# Designing an antibody Fv against a Fusarium stress responsive A/B barrel domain

The target is a stress responsive A/B barrel domain from Fusarium: MSQPIYRVTLFKIPREEDQQKVLDIYNSMPPRVLKGRRPYVRLVTVGKPKPDQRAQGFTVAAVSRFDTPDDMAFYDNECPCHAELKTFAKSVHEGMVMVYFDNELLSI

The starting Fv, with heavy (HC) and light (LC) chains each numbered sequentially: VH: EVQLQQSGPELVKPGASVKISCKASGYTFTYYAMNWVKQSHGKNLEWIGLIIPYNDKIRYNQKFKGKATLTVDKSSRTAYMELLSLTSEDSAVYYCARSFLLLMMFNVWGAGTTVTVSS VL: DIQMTQTTSSLSASLGDRVTISCRASQDIRNKLHWYQQKPDGTVNLLIFYAKNLQSGVPSRFSGSGSGTDYSLTISNLEQEDIATYFCQQGLIEPVTFGGGTKLEIK

Here is the predicted structure of the unmutated complex.
């Protein structure tokens, strides 16, 4: 199996209620984001950044993992759960960052 | 093509019950919520409630709790609403409408089912 | 419950006109406001979501505006097919609630 893809998504969402709604949408995903019995996305964690000037105004952070590039493409293009997230986030965020990468941390 | 096909018109007597259906096609039934909306006198729209086919969870407008019962059959991709103890005030057009699970915006509607309660 | 008010229940306009339909919420709904078109045959379509976002496939002559408690749907360059009743709906607090509708006729 090729290396999994890790993805970090950060949102600048000013209202606390809207931040919580994004968290609720993420928390609704794990039991539903399956191809058969296998998840095509794994939400490693999601949360609100702690106060810190280096956070640069970001108020929601998500870390996700995909087993393959095809799984990430499905999440981006065909997943109804992600469509719900994008629809809401687009209406409330003032900026976002998304990066994805292979895990280069080795366990030796 | 995404479609919601509702059952035909119903003429029923006061005190009886009626069960109307909404068959979904063209999308993954378990990824969305199914809502029901009442339209009285061709104008007033009221949200009745929703059911989530994935886990059968139901949320009701408190006004309709005890009046409406929502169910789904996942194998036939069909949602049902049963209306109990009918009165003339239940005469209306009833719509099924699809939404996301947590966003209450109705992006696909059925054609409506007319229920007429008459003596 | 949040009350949604469309004070204009019926409105007549000419082809090519610009029409604005108003909707007021009984409290701040933070742009969680959606617009629907109900055609004379009963067909209902989502037009605008979250106050300003145009649903896919909806003509660009439709637009939404507003914030807080006051929202508007604007139809520019009115066409025959725009004969319908227009409803606003708040999506902030359950039970979600609809305005009383504004019936648009072309004279």
């Amino acid at each position: 199996m090729s290396q999994p893809i890790y993805r970090v998504t950060l949102f600048k969402i000013p209202r606390e209620e809207d931040q919580q709604k994004v968290l609720d949408i993420y928390n609704s995903m794990p039991p539903r984001v399956l191809k058969g019995r296998r998840p095509y996305v794994r939400l490693v964690t999601v949360g609100k950044p702690k106060p810190d000037q280096r956070a640069q105004g970001f108020t929601v952070a998500a870390v996700s993992r995909f087993d393959t590039p095809d799984d990430m493409a499905f999440y981006d293009n065909e997943c109804p759960c992600h469509a719900e997230l994008k629809t809401f986030a687009k209406s409330v965020h003032e900026g976002m960052v998304m990066v994805y990468f292979d895990n280069e941390l080795l366990s030796i | 093509e995404v479609q919601l096909q509702q059952s035909g018109p119903e003429l029923v007597k006061p005190g009886a019950s009626v069960k109307i259906s909404c068959k979904a096609s063209g999308y993954t039934f378990t990824y969305y919520a199914m809502n029901w909306v009442k339209q009285s006198h061709g104008k007033n729209l009221e949200w009745i409630g929703l059911i989530i086919p994935y886990n059968d969870k139901i949320r009701y407008n408190q006004k309709f709790k005890g009046k409406a019962t929502l169910t789904v059959d996942k194998s036939s991709r069909t949602a049902y609403m049963e209306l109990l103890s009918l009165t003339s005030e239940d005469s209306a057009v009833y719509y099924c409408a699809r939404s996301f699970l947590l966003l209450m915006m109705f992006n696909v509607w059925g054609a409506g089912t007319t229920v007429t309660v008459s003596s | 419950d949040i009350q949604m008010t469309q004070t204009t229940s019926s409105l007549s306009a000419s082809l090519g006109d610009r029409v604005t339909i108003s909707c007021r919420a009984s409290q701040d709904i933070r742009n969680k406001l959606h617009w629907y078109q109900q055609k004379p045959d009963g067909t209902v379509n989502l037009l605008i979501f979250y106050a300003k976002n145009l649903q896919s496939g909806v003509p660009s002559r439709f637009s939404g505006s507003g914030s807080g408690t006051d929202y508007s749907l604007t139809i520019s360059n009115l066409e025959q097919e725009d004969i319908a009743t227009y409803f606003c709906q708040q999506g902030l607090i359950e039970p979600v609630t609809f305005g009383g509708g504004t019936k648009l006729e072309i004279k």

All structures and binding effects here are computed predictions, not measurements.

## The tyrosine contacts and HC position 101

The first variant is HC Y32K/LC Y50H. HC Y32 rests against target P80, while LC Y50 lies against target F88 and S91. With these mutations in place, the target is predicted to be engaged far worse than by the starting design. No reliable bound pose emerges. Losing two broad rings from largely nonpolar contacts is a plausible cause, though the pair doesn't show which matters more.

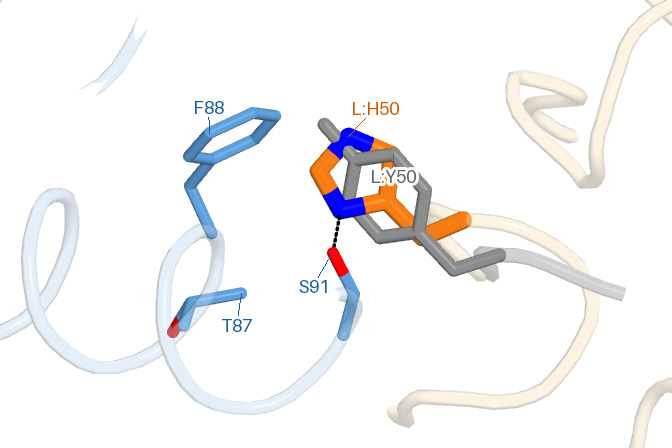
LC Y50H beside target T87, F88 and S91, with the old side chain gray, the new one orange and target residues blue. Only one of the repeated predictions is pictured each time, with dashes for its possible hydrogen bonds; the discussion ignores those that don't recur across predictions.

Next comes HC Y54L/L101P. HC Y54 touches target P31 and R32 and hydrogen bonds to the P31 backbone. HC L101 also touches R32, and its backbone bonds to target E84. The computed verdict is beneficial, making this the best design so far.

HC L54 and P101 keep the packing but lose those hydrogen bonds, and the HC L103 backbone also lets go of E84. Proline may stiffen CDR-H3 in a useful shape, or leucine may fit P31 more comfortably; neither can be credited alone.

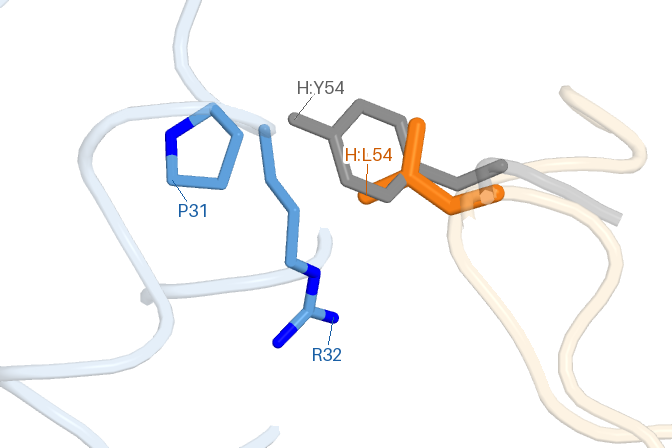
HC Y54L beside target P31 and R32.

HC P101W replaces the new proline, which leans on target R32, with a much larger ring system. So here's the deal: predicted binding is about the same, and proline stays. Tryptophan still meets R32, and the backbones of HC 101 and 103 regain their bonds to target E84. Apparently there is room here, but restoring those bonds brings no net gain.

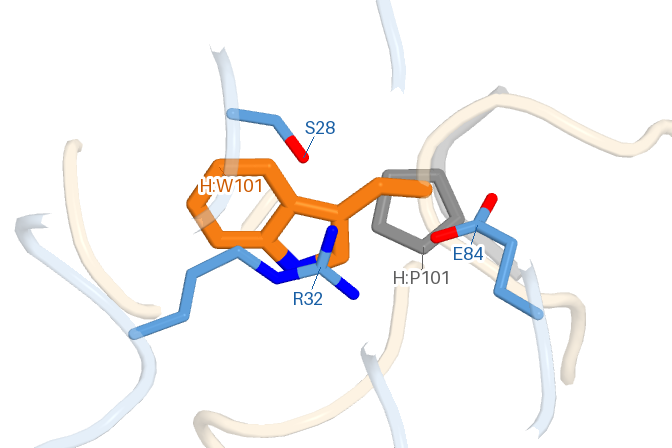
HC P101W among target S28, R32 and E84.

HC Y31F/LC Y50F removes two hydroxyls. HC Y31 contacts target R32 and P80, bonding through its side chain to the R32 and L34 backbones and through its own backbone to R32. LC Y50 covers target F88 and S91. With both phenylalanines in place, modelled engagement is worse than for the best design so far.

HC F31 keeps its packing and backbone bond but loses the hydroxyl's bonds. LC F50 adds target T87 to its contacts, and HC L103 regains its bond to target E84. Burying a ring without its polar partners satisfied could be costly, but either mutation may be responsible.

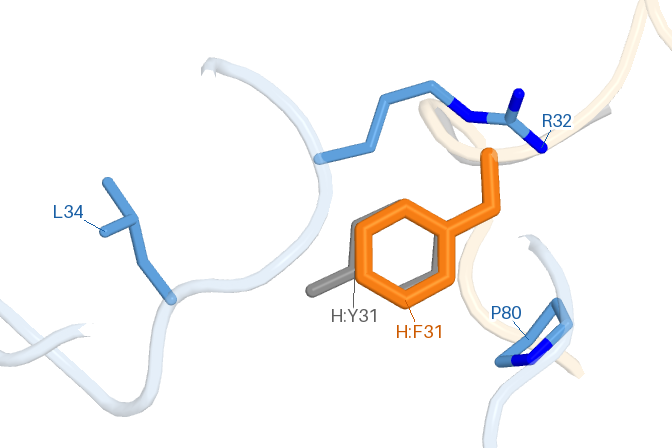
HC Y31F near target R32, L34 and P80.

## CDR-H3 and the surrounding loops

In HC L54M/L102D, the first leucine touches target P31 and R32. The second sits against target I25, with its backbone bonded to K21 and E84. The predicted verdict is strongly detrimental, and no dependable pose is found. Methionine is a fairly conservative replacement, so the likelier culprit is aspartate, which would put a negative charge beside nonpolar I25 and acidic E84.

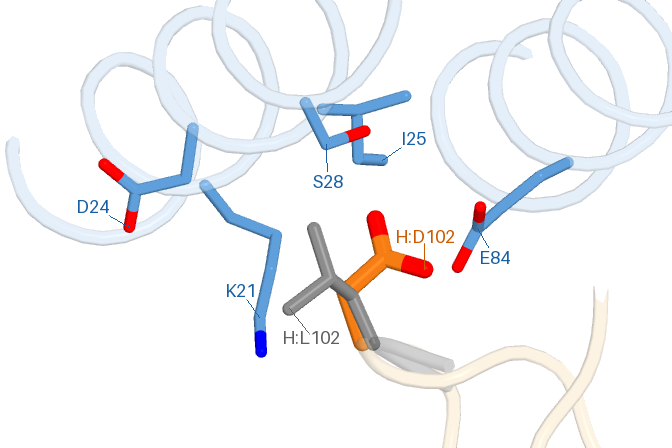
HC L102D laid onto the earlier design's pose, with target K21, I25 and E84.

HC F100E/LC R30N alters a ring resting on target A83 and E84, and an arginine that forms a salt bridge with target E17 while lying against the like-charged R15. This one is expected to bind far worse than the best design so far. Its placement is too uncertain to read contacts from. Glutamate could be repelled by E84, and asparagine cannot maintain a salt bridge, so both may contribute.

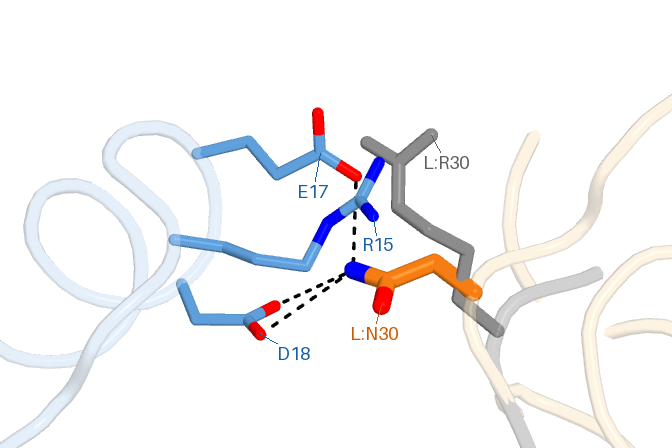
LC R30N beside target R15, E17 and D18.

LC Y50T changes only the CDR-L2 tyrosine over target F88 and S91. With threonine in place, predicted engagement is far worse than for the best design so far, with no convincing pose. A short, branched side chain probably cannot reach across to F88 as a ring does. Since nothing else changes, this position evidently matters in its own right.

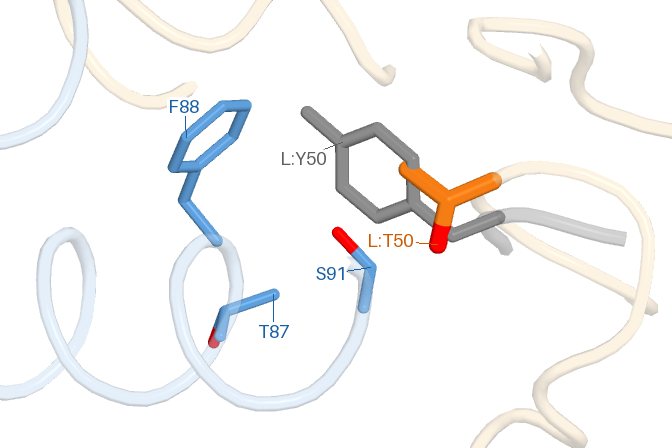
LC Y50T beside target T87, F88 and S91.

HC L54Y/P101F restores the original tyrosine where leucine touches target P31 and R32, and replaces the proline against R32. The computed verdict is strongly detrimental, so HC L54 and P101 remain.

HC Y54 now touches only P31, without its original hydrogen bond. HC F101 contacts R32, and the HC 101 and 103 backbones bond to target E84. These contacts don't explain so large a drop, and bulk at HC 101 alone is unconvincing because tryptophan is tolerated.

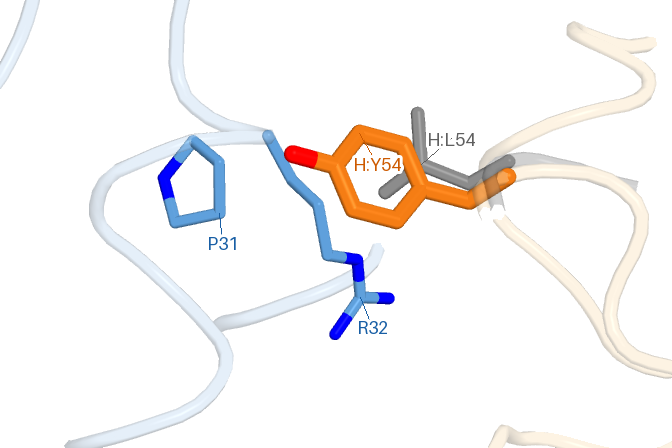
HC L54Y beside target P31 and R32.

HC P101R/L102I changes two neighbors: the proline on target R32, and the leucine that touches target I25 and makes backbone bonds to K21 and E84. The upshot is far worse predicted binding than for the best design so far.

HC R101 touches and hydrogen bonds to target S28 instead of R32. HC I102 packs against K21, I25 and E84 but loses the K21 bond. HC L103 regains its E84 bond, while HC Y31 loses its backbone bond to R32 and its bond to target L34. Repulsion between the arginines, or isoleucine's branching near the backbone, may shift the loop.

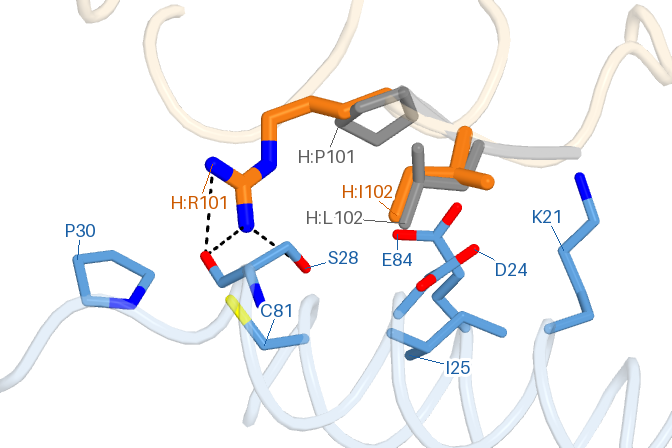
HC P101R/L102I among target K21, I25, S28 and E84.

## The CDR-L3 edge and HC position 100

LC L92K adds a positive charge where leucine has no consistent target contact. With lysine in place, the target is predicted to be engaged about as well as by the best design so far, and the mutation isn't kept. Lysine only grazes target E17. A loose charge pairing, presumably exposed to water, would offer little.

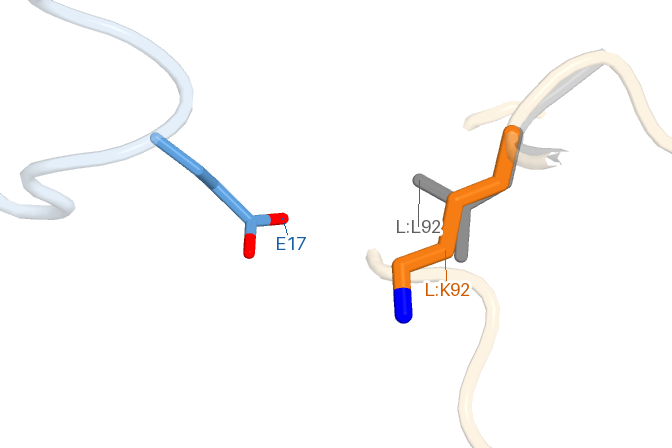
LC L92K near target E17.

HC F100L swaps the ring against target A83 and E84 for a smaller aliphatic side chain. The modelled verdict is strongly detrimental, and no trustworthy pose results. Leucine is still hydrophobic, so that property alone seems insufficient. The size and flat face of phenylalanine may be needed to cover the target helix or support CDR-H3.

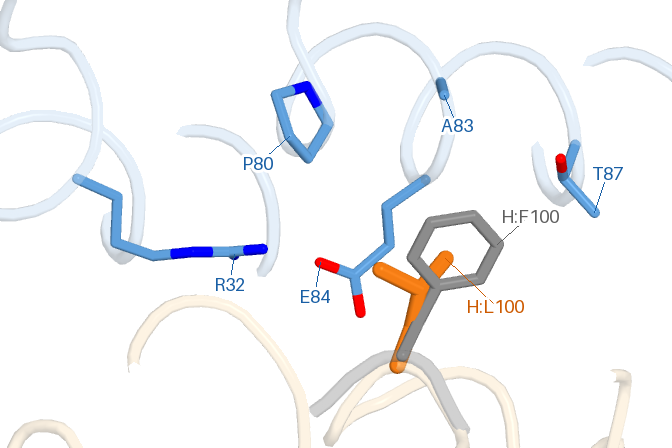
HC F100L laid onto the earlier design's pose, with target A83, E84 and T87.

LC L92M revisits the CDR-L3 leucine that has no lasting hold on the target. Here's how it goes: expected binding is about the same, and leucine stays. Methionine makes no regular contact either. Together with the lysine result, this suggests a position outside the working interface.

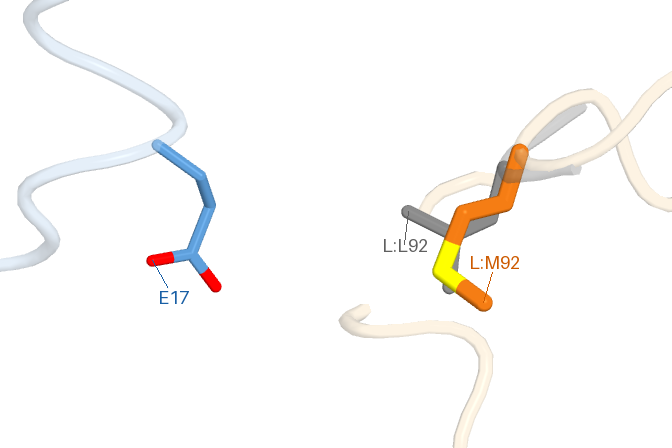
LC L92M with target E17.

## CDR-H1 and the middle of CDR-H3

HC Y31G removes the whole side chain from a residue that packs against target R32 and P80 and hydrogen bonds with R32 and L34. With glycine in place, the target is predicted to be engaged better, and this becomes the best design so far.

HC G31 only brushes R32 and P80, while HC L103 recovers its backbone bond to target E84. That bond also returns in variants that fare worse, so it can't be the whole explanation. Perhaps a ring here carries a steric cost that tyrosine's hydroxyl only partly repays, and glycine lets the loops settle. Fewer contacts need not mean a poorer design.

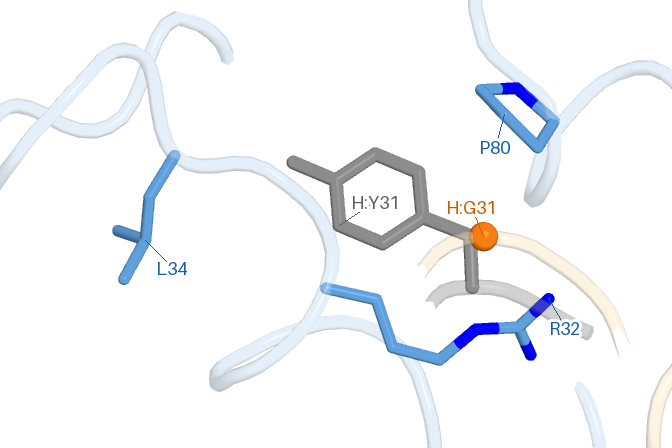
HC Y31G near target R32, L34 and P80.

On that glycine background comes HC L102I/L103N. HC L102 touches target I25 and E84, and HC L103 lies across target E84, T87 and F88. Both backbones bond to E84, and that of L102 also to target K21. The predicted verdict is strongly detrimental, without a well-defined pose. Asparagine probably suits the surface around F88 poorly, but isoleucine is also suspect: it appears in an earlier poor variant and is never tested alone.

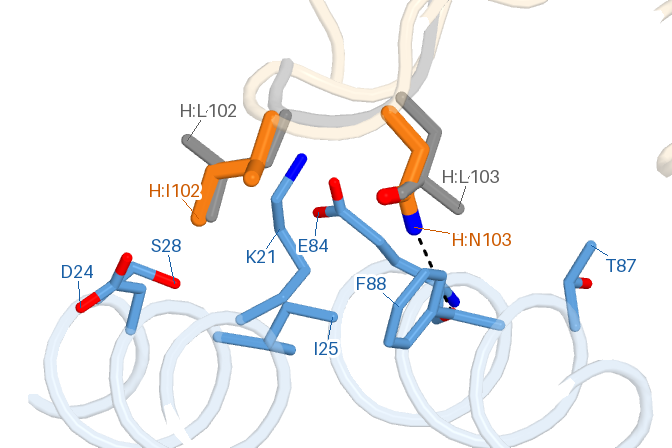
HC L102I/L103N among target K21, I25, E84, T87 and F88.

HC G31V/Y32R replaces the glycine skimming target R32 and P80 and the tyrosine resting on P80. The short version is that computed binding is far worse than for the best design so far. The Fv can't be placed with confidence. Valine may restrict the loop, while arginine gives up the ring contact and adds positive charge in the region of target R32.

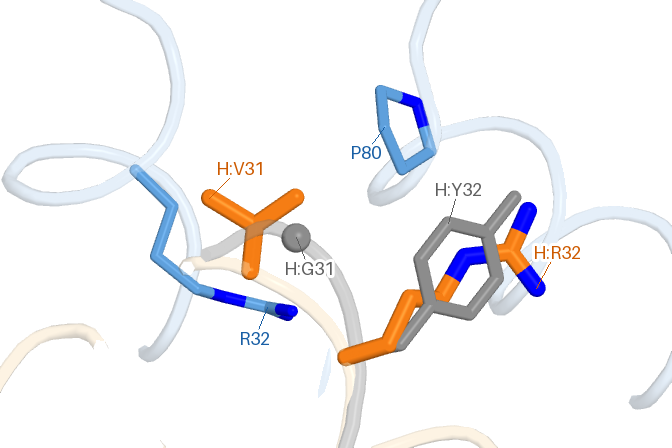
HC G31V/Y32R beside target R32 and P80.

HC Y32A trims only the tyrosine on target P80. With alanine in place, modelled engagement is far worse than for the best design so far. Alanine has no stable target contact, and a new contact between HC L102 and target D24 doesn't compensate. Aromatic rings stack well against proline, and losing that pairing would fit the lysine and arginine variants at HC 32 too.

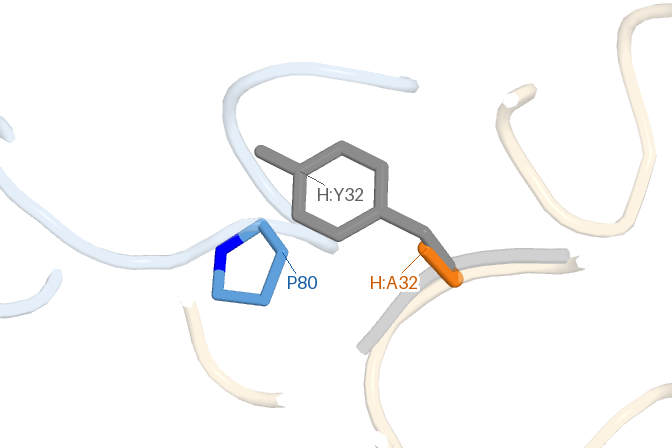
HC Y32A with target P80.

## The light chain at the charged patch

LC K32H/I93T changes a lysine that forms a salt bridge with target D18 and an isoleucine with no persistent target contact. The computed verdict is beneficial, and both mutations are carried forward.

LC H32 makes only glancing contact with target D18 and F88, and LC T93 has no regular partner. Meanwhile, LC R30 switches its salt bridge from target E17 to D18. Removing the lysine may allow a better charge arrangement near target R15, though an indirect contribution from threonine can't be excluded.

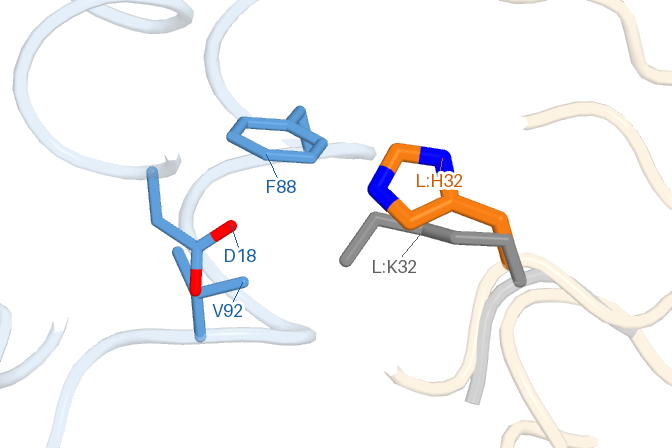
LC K32H near target D18, F88 and V92.

## What this target wants from a binder

The best design overall carries HC Y31G/Y54L/L101P and LC K32H/I93T. It is predicted to bind far better than the starting Fv, with a confidently modelled interface.

Its sequence is: VH: EVQLQQSGPELVKPGASVKISCKASGYTFTGYAMNWVKQSHGKNLEWIGLIIPLNDKIRYNQKFKGKATLTVDKSSRTAYMELLSLTSEDSAVYYCARSFPLLMMFNVWGAGTTVTVSS VL: DIQMTQTTSSLSASLGDRVTISCRASQDIRNHLHWYQQKPDGTVNLLIFYAKNLQSGVPSRFSGSGSGTDYSLTISNLEQEDIATYFCQQGLTEPVTFGGGTKLEIK

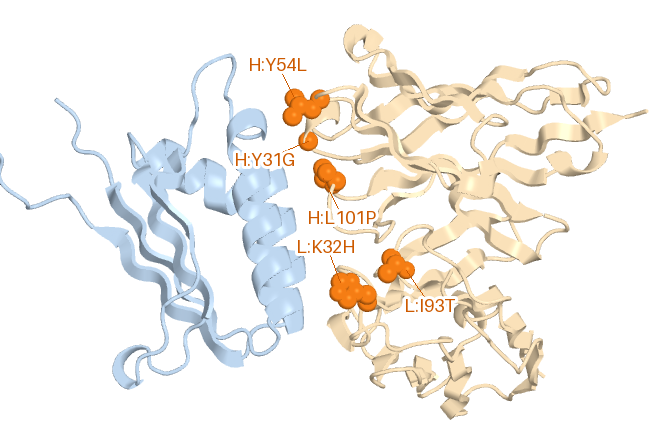
The whole final complex, with the target pale blue, the binder pale orange and side chains that differ from the start as orange spheres.

The predictions favor a hydrophobic CDR-H3 laid against the target's helices. HC F100 covers target A83, E84 and T87, HC L102 meets target I25, and HC L103 reaches target F88, while the loop's backbone bonds to target K21 and E84. HC M105 and LC F49 also touch target T87, though neither is varied.

The clearest preference is for aromatic rings at HC 32 against target P80, at HC 100, and at LC 50 against target F88 and S91. A single nonaromatic replacement at each sharply reduces predicted binding.

Around target R32, the predictions favor glycine at HC 31 and leucine at HC 54 together with proline, or equally tryptophan, at HC 101. At the charged patch, they favor the LC H32/T93 pair, with LC R30 bridging to target D18 and LC D28 to target R15. LC 92 appears to offer little.

They argue against shrinking the key rings and against charged or polar side chains at HC 100 to 103, although the latter are only tested alongside other mutations. Extra hydrogen bonds alone are a poor guide to predicted binding on this surface.